A phenylalanine on a helix rich in glutamates marks the binding site on the target, a sigma-70 family RNA polymerase sigma factor from Sutterella, of which the sequence here may represent one domain.

Target sequence: MKRVWEDVKKKAADEPLIRIVDDEDEVRESLGFMLECEGFRTASYASGAEFLRDFDSGRPGVVLLDVRMPELSGPELQQRLNAMHSKVPVVFITSYSDIQAAIDTLKAGAADFLLKPVDPEKLITLVRILTERSTLAAEGAEVPSSLASAVASLTDRPRRVLELMMQGLDNAAIAEHLGLSVRTVEVHRAAVYKALGVHSVRQFQKLMPDLGKILGEAGPTS

Starting 63-residue minibinder: PTIKEKIAELILRAFFYAKQGNKEKAYQLMDEIGELADELGNDDPEFMKRVARNWSMVEELLQ

The two are predicted to dock like this:
């Protein structure tokens, strides 16, 4: 009974929302359709004013924001979000002609930008990563600001599993090396992925160069 | 991915190619969308209505 109500509250508070802010109806429909098929909840807004009227900074998710909009541009909307201390990640969707504006938005705190024509696989991957970070922040969990902090948050067993993953060992080899079942290794591997904010081997592989630096600086365990 | 996820992905690609004026690629993708929609069938009428709406959006750009 108490657990059911807590699950309902958590689900409602944690249900992430992908906000699509673009003055073109067709762009909003096409993006919304694709993201909803991938299991995301979306809301779309034809203007920055419409978005600001509805925006709940406490609800986790992502803001997908066009650079050029009449009246209130994407960068101007970003400044408004910064002024209200929003922690919801902002991703700009931009054309090549606006790439300098997109670079400036990164300096102003945007999480990333994507060039048109939008690659669905790149968009889905980025939204998934940023939604996880936003959800953790909304739950009051500290979002690692650097890869070093994420590695430092690991307890001993997940940390050992990470070290062996960096050496290229598969789950069976890690299990043999640590004297664990393969199922137990899978649990620790999931904990590593959660701490690093990644959802796939491909995403993990992109972090490996920096992870190698961090683990080398911390020194190997004896 | 599911057939529905593939259809929605192809629609997004077709939409952007149509906006760029690449009619050949947009029509090629629309043909693929049509084949997948036929394979999927009509078990989900709300999904199919949305496919038809997005299809019409792409067609209007190609005119």
């Amino acid at each position: 009974m108490k657990r059911v109500w807590e699950d309902v509250k958590k689900k409602a508070a944690d249900e992430p929302l992908i906000r699509i802010v673009d003055d073109e109806d067709e762009v909003r429909e096409s993006l919304g359709f694709m993201l909803e098929c991938e299991g995301f909840r979306t809301a779309s807004y034809a203007s920055g004013a419409e978005f600001l009227r509805d925006f709940d900074s406490g609800r986790p998710g992502v803001v997908l924001l066009d650079v050029r909009m009449p009246e209130l541009s994407g960068p101007e909307l970003q400044q408004r979000l910064n002024a209200m201390h929003s922690k919801v990640p902002v991703v700009f969707i931009t054309s090549y002609s606006d790439i300098q504006a997109a670079i400036d938005t990164l300096k102003a705190g945007a999480a990333d930008f994507l060039l048109k024509p939008v690659d669905p696989e790149k968009l889905i991957t980025l939204v998934r990563i940023l939604t996880e970070r936003s959800t953790l922040a909304a739950e009051g969990a500290e979002v690692p600001s650097s890869l070093a902090s994420a590695v430092a948050s690991l307890t001993d067993r997940p940390r050992r599993v990470l070290e062996l993953m960096m050496q290229g060992l598969d789950n069976a080899a890690i299990a043999e090396h640590l004297g664990l079942s393969v199922r137990t290794v899978e649990v620790h591997r999931a904990a590593v992925y959660k701490a690093l904010g990644v959802h796939s081997v491909r995403q993990f592989q992109k972090l490996m160069p920096d992870l190698g630096k961090i683990l080398g600086e911390a020194g190997p365990t004896s | 991915p599911t057939i529905k996820e593939k259809i929605a992905e192809l629609i997004l690609r077709a939409f952007f190619y149509a906006k760029q004026g690449n009619k050949e690629k947009a029509y090629q993708l629309m043909d693929e969308i049509g084949e997948l929609a036929d394979e999927l069938g009509n078990d989900d009428p709300e999904f199919m209505k949305r496919v038809a709406r997005n299809w019409s959006m792409v067609e209007e750009l190609l005119q």

Binder helices 1 and 3 meet around this residue, target Phe33, and helix 1 also reaches the target segment from Lys116 to Pro120. All structures and effects described here come from computational prediction, and none has been confirmed by experiment. Each mutant carries one binder edit and is compared with the parent sequence, the best design up to that point.

L12H replaces a helix 1 leucine that lies among target Ser30, Leu31, Met34 and Pro120. The mutant underperforms in silico and is set aside. Histidine hydrogen-bonds to Ser30 but loses Pro120, and the salt bridge from binder Arg13 to target Asp119 disappears. One hydrogen bond probably cannot pay for placing a polar ring in a largely nonpolar pocket.

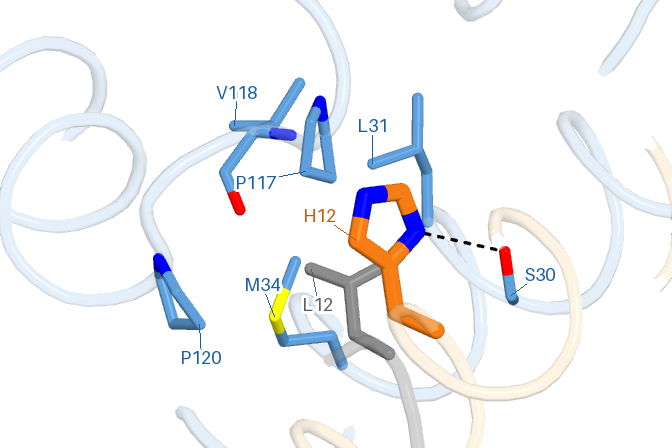
L12H beside target Ser30, Leu31, Met34 and Pro120, with the old side chain gray, the new one orange and target residues blue. The close-ups each come from a single predicted structure, whose polar contacts are dashed; the text counts only contacts that most of the models share.

On helix 3, N54H alters an asparagine that hydrogen-bonds to target Glu29 and touches Phe33. Predicted affinity decreases sharply, so asparagine stays. The mutant cannot be placed reliably on the target, leaving its contacts unknown. The larger ring may not fit where the compact amide makes its bond.

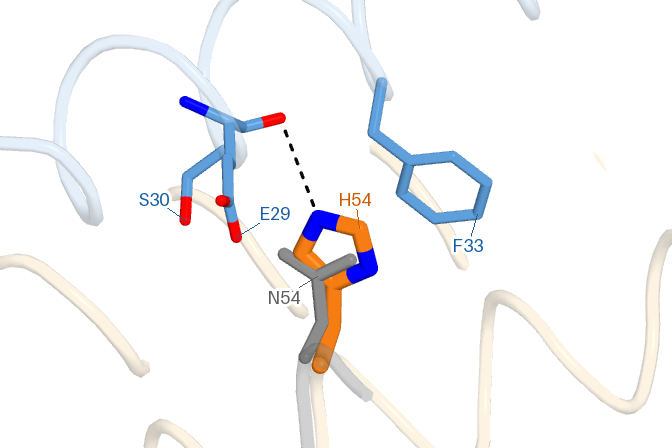
N54H with target Glu29, Ser30 and Phe33.

R50K exchanges a helix 3 arginine that rests on target Phe33 and forms salt bridges with both Glu29 and Glu36. The edit is predicted to be strongly deleterious and is dropped. No dependable model of the complex emerges, although the charge is conserved. Arginine's broad, flat guanidinium group may be needed to span two carboxylates.

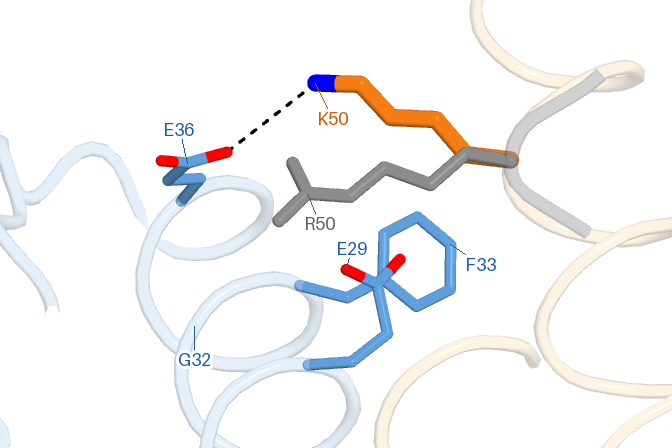
R50K with target Glu29, Phe33 and Glu36.

E5Q changes a helix 1 glutamate that sits against the like-charged target Glu38. Predicted affinity increases greatly, and the mutant becomes the parent sequence. Glutamine still touches Glu38 and adds a contact with target Cys37. Because the two side chains are similar in size, relief of charge repulsion is the likely cause.

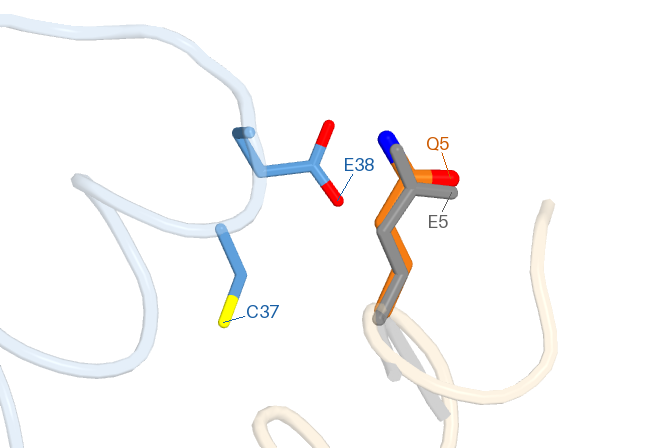
E5Q beside target Cys37 and Glu38.

R13Q substitutes the helix 1 arginine that pairs with target Asp119 and leans on Pro120. The edit is predicted to be neutral and is not adopted. Glutamine keeps the Pro120 contact, while the salt bridge is lost and binder Leu12 no longer reaches Pro120. Neither lost interaction seems essential.

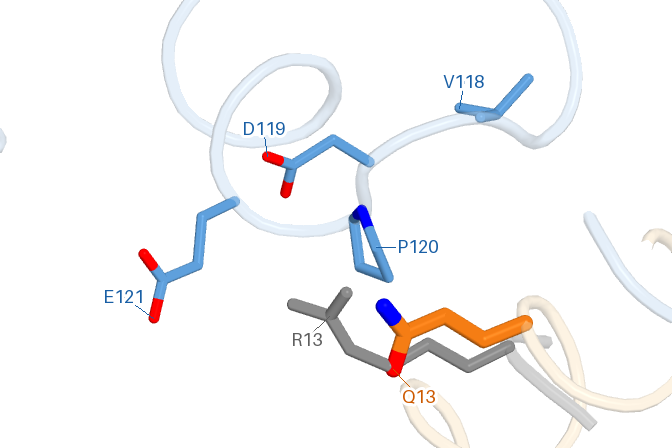
R13Q near target Asp119 and Pro120.

A8M lengthens a helix 1 alanine nestled against target Phe33, Met34 and Cys37. In silico, the mutant underperforms by a wide margin, and alanine is retained. The binder's placement becomes too uncertain to assign contacts. The helices probably approach too closely here to admit methionine.

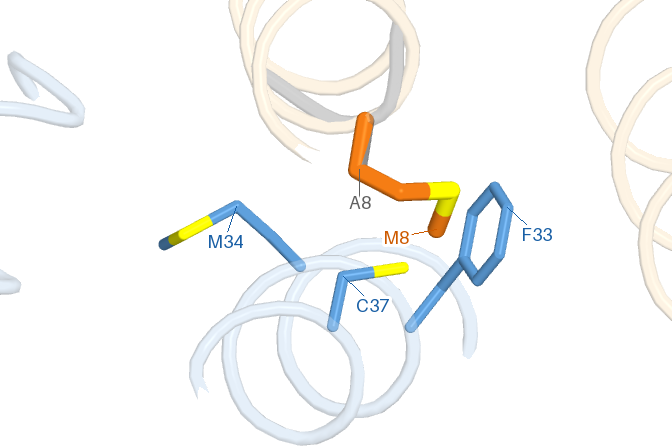
A8M laid onto the parent's pose, with target Phe33, Met34 and Cys37.

R53K swaps a helix 3 arginine whose only partner is target Glu29, with which it forms a salt bridge. The mutant outperforms the parent sequence in silico and takes its place. Lysine keeps the same packing and salt bridge, so the contacts do not explain the gain. Unlike binder position 50, this position serves a single carboxylate, for which lysine may suffice.

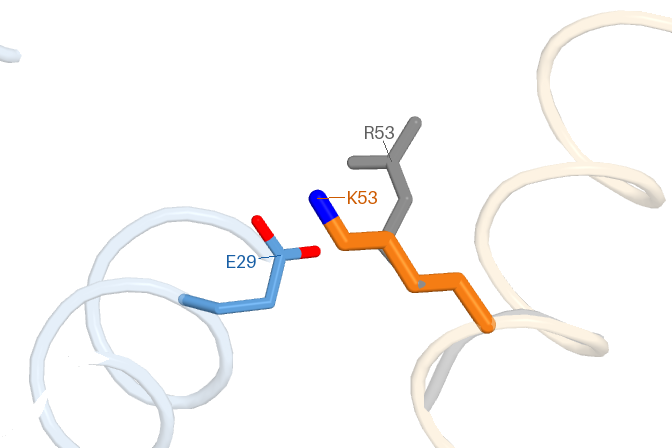
R53K beside target Glu29.

V58I enlarges a helix 3 valine that has no persistent contact with the target. Predicted affinity is essentially unchanged, and valine remains. Isoleucine finds no lasting partner either, consistent with a position outside the interface.

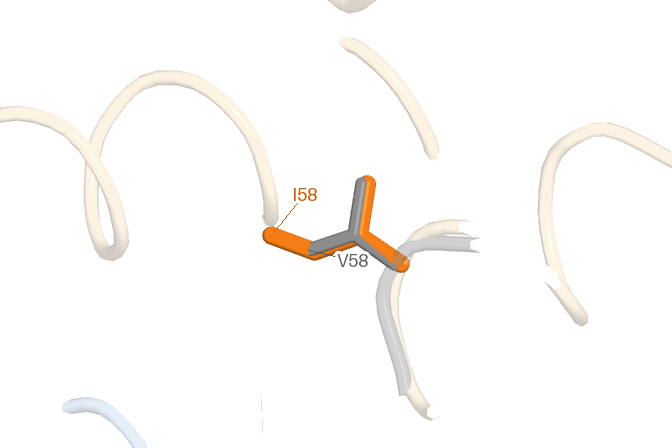
V58I, with no target residue near enough to be drawn.

Q5E restores the starting residue at binder position 5, where glutamine now touches target Cys37 and Glu38 and hydrogen-bonds to the Cys37 backbone. A large decrease in predicted affinity follows, so glutamine is kept. Glutamate loses Cys37 and again brings negative charge next to Glu38. The amide's advantage plausibly combines neutrality with the ability to donate a hydrogen bond.

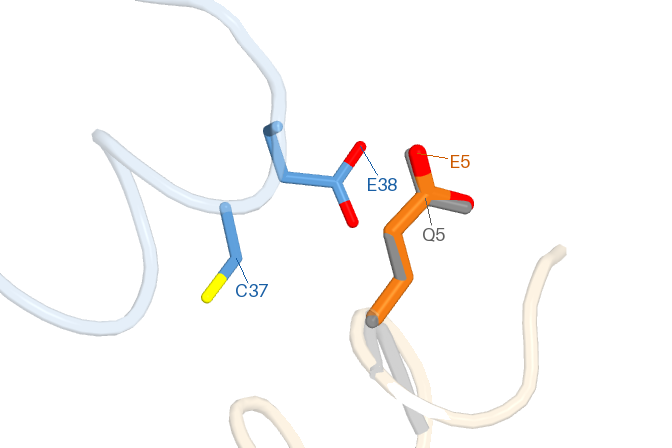
Q5E beside target Cys37 and Glu38.

F47I replaces a helix 3 phenylalanine lying against target Phe33 and Cys37. This edit is predicted to be deleterious and is not carried forward. Isoleucine holds on to Phe33 but not Cys37, which binder Lys4 now touches. The smaller, branched side chain probably covers this nonpolar patch less well than the ring.

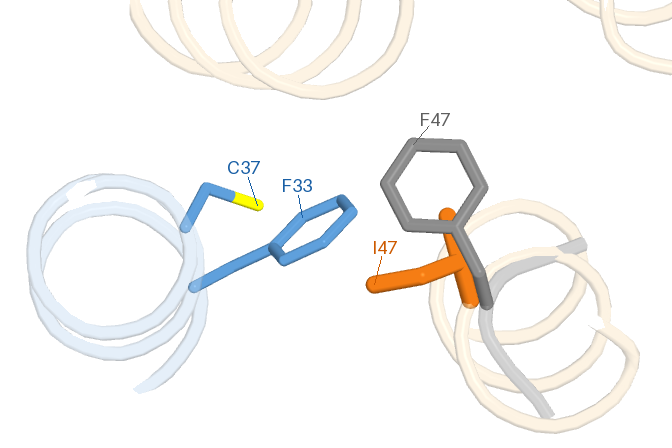
F47I with target Phe33 and Cys37.

R50K is next made in the parent sequence carrying Gln5 and Lys53, where Arg50 still links target Glu29 and Glu36 beside Phe33. The mutant underperforms severely in silico, and arginine stays. Here the modelled lysine retains Phe33 and the Glu36 salt bridge but loses Glu29, supporting the idea that arginine is needed to engage both acids.

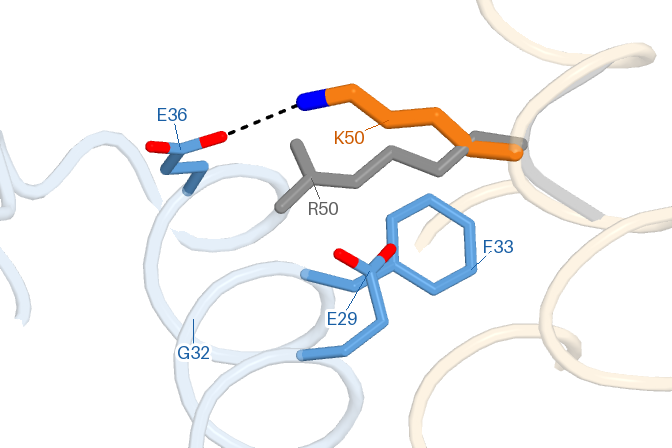
R50K among target Glu29, Gly32, Phe33 and Glu36.

F15T exchanges a helix 1 phenylalanine that contacts target Glu26, Val27 and Ser30. The edit is predicted to be beneficial and joins the parent sequence. Threonine touches only Glu26, but binder Phe16 now reaches target Val27, and binder Lys19 gains a salt bridge with Glu26. Removing the bulky ring may let these neighbors settle against the target.

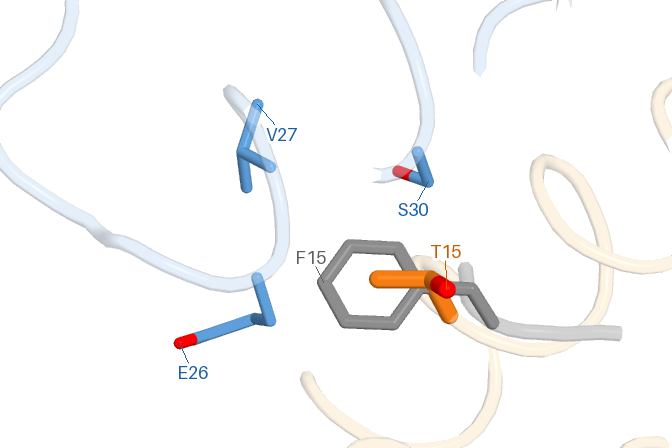
F15T with target Glu26, Val27 and Ser30.

L61K puts a charge near the end of helix 3, where leucine touches target Glu26. Predicted affinity holds about level, and leucine is kept. Lysine preserves the contact and adds a salt bridge to Glu26. Such a peripheral ion pair may gain little over the interactions both groups already make with water.

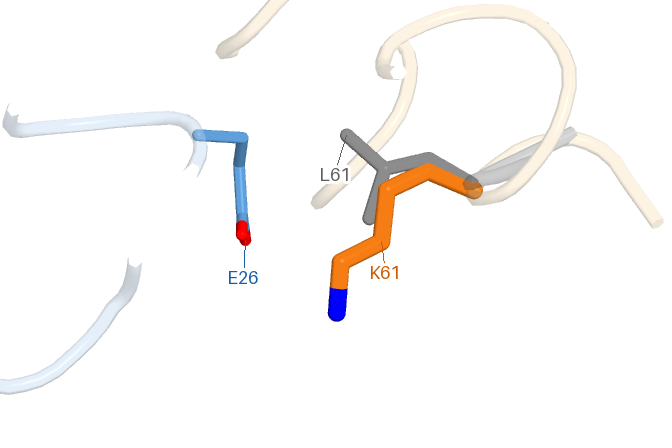
L61K beside target Glu26.

L12Q places an amide in the pocket formed by target Ser30, Leu31, Met34 and Pro120, all of which the leucine contacts. Predicted affinity decreases, and the mutant is discarded. Like histidine, glutamine loses Pro120, and binder Arg13 loses its bridge to target Asp119. Since R13Q tolerates both losses, polarity within the pocket is the likelier explanation.

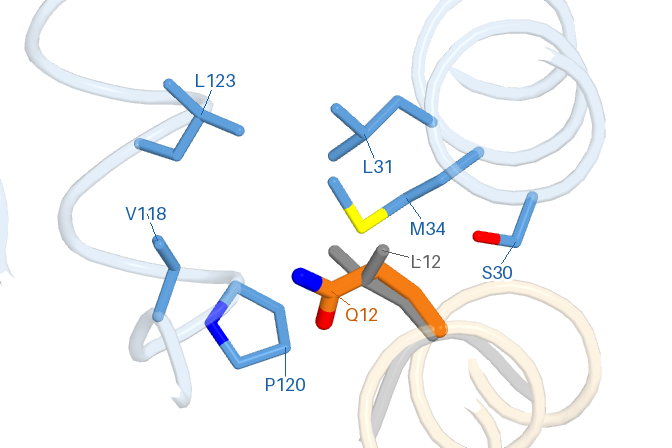
L12Q among target Ser30, Leu31, Met34 and Pro120.

F16Q alters the helix 1 phenylalanine spread across target Val27, Lys116, Pro117 and Val118. The mutant roughly matches the parent sequence in silico and is not taken up. Glutamine keeps Pro117 and Val118 and hydrogen-bonds to the Val118 backbone. Binder Tyr17 leaves Pro117, and binder Lys19 shifts its packing from target Glu26 to Glu24. The new bond may offset the lost nonpolar contact.

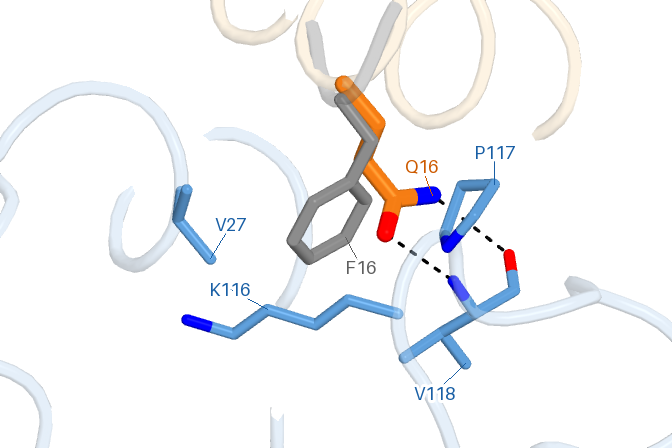
F16Q with target Val27, Lys116, Pro117 and Val118.

E9D shortens a helix 1 glutamate that touches target Met34, Pro120 and Ile124, close to the like charges of Glu38 and Glu121. The predicted effect is neutral, leaving the parent sequence as it is. Aspartate contacts only Pro120 and remains near Glu38 but not Glu121. Reduced packing and reduced repulsion may cancel.

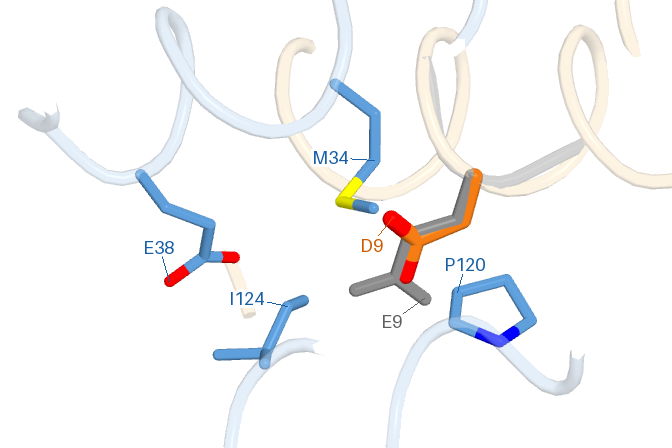
E9D with target Met34, Glu38, Pro120 and Ile124.

The best design of the series combines E5Q, R53K and F15T. It far outperforms the starting sequence in silico, and its interface is modelled with confidence.

Final sequence: PTIKQKIAELILRATFYAKQGNKEKAYQLMDEIGELADELGNDDPEFMKRVAKNWSMVEELLQ

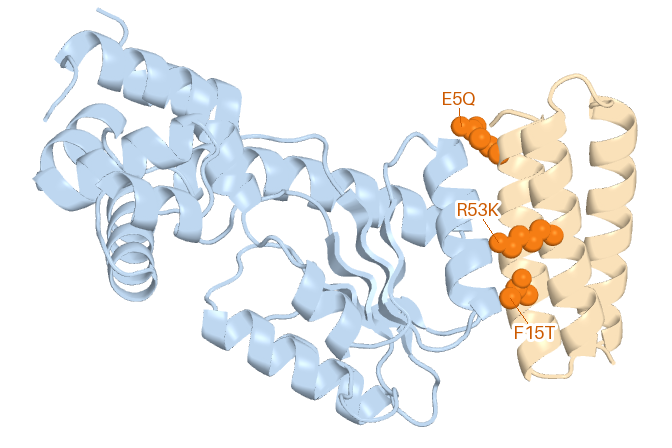
The final complex, with the target pale blue, the binder pale orange and side chains that differ from the start as orange spheres.

Against this target, the predictions favor a closely fitted nonpolar center on target Phe33, Met34 and Cys37. The binder supplies it with a small alanine at position 8, a hydrophobic leucine at 12 and an aromatic ring at 47. The adjoining acids call for particular polar partners: binder Arg50 spanning target Glu29 and Glu36, binder Asn54 and Lys53 on target Glu29, and a neutral glutamine at binder position 5 beside target Glu38. At binder position 15, threonine is preferred to phenylalanine.

Binder positions 9, 13, 16, 58 and 61 each tolerate the one substitution tried, and gaining or losing a peripheral salt bridge need not change predicted affinity. The predictions disfavor a binder with negative charge at position 5, bulk at 8, a polar side chain at 12, isoleucine at 47, lysine at 50 or histidine at 54.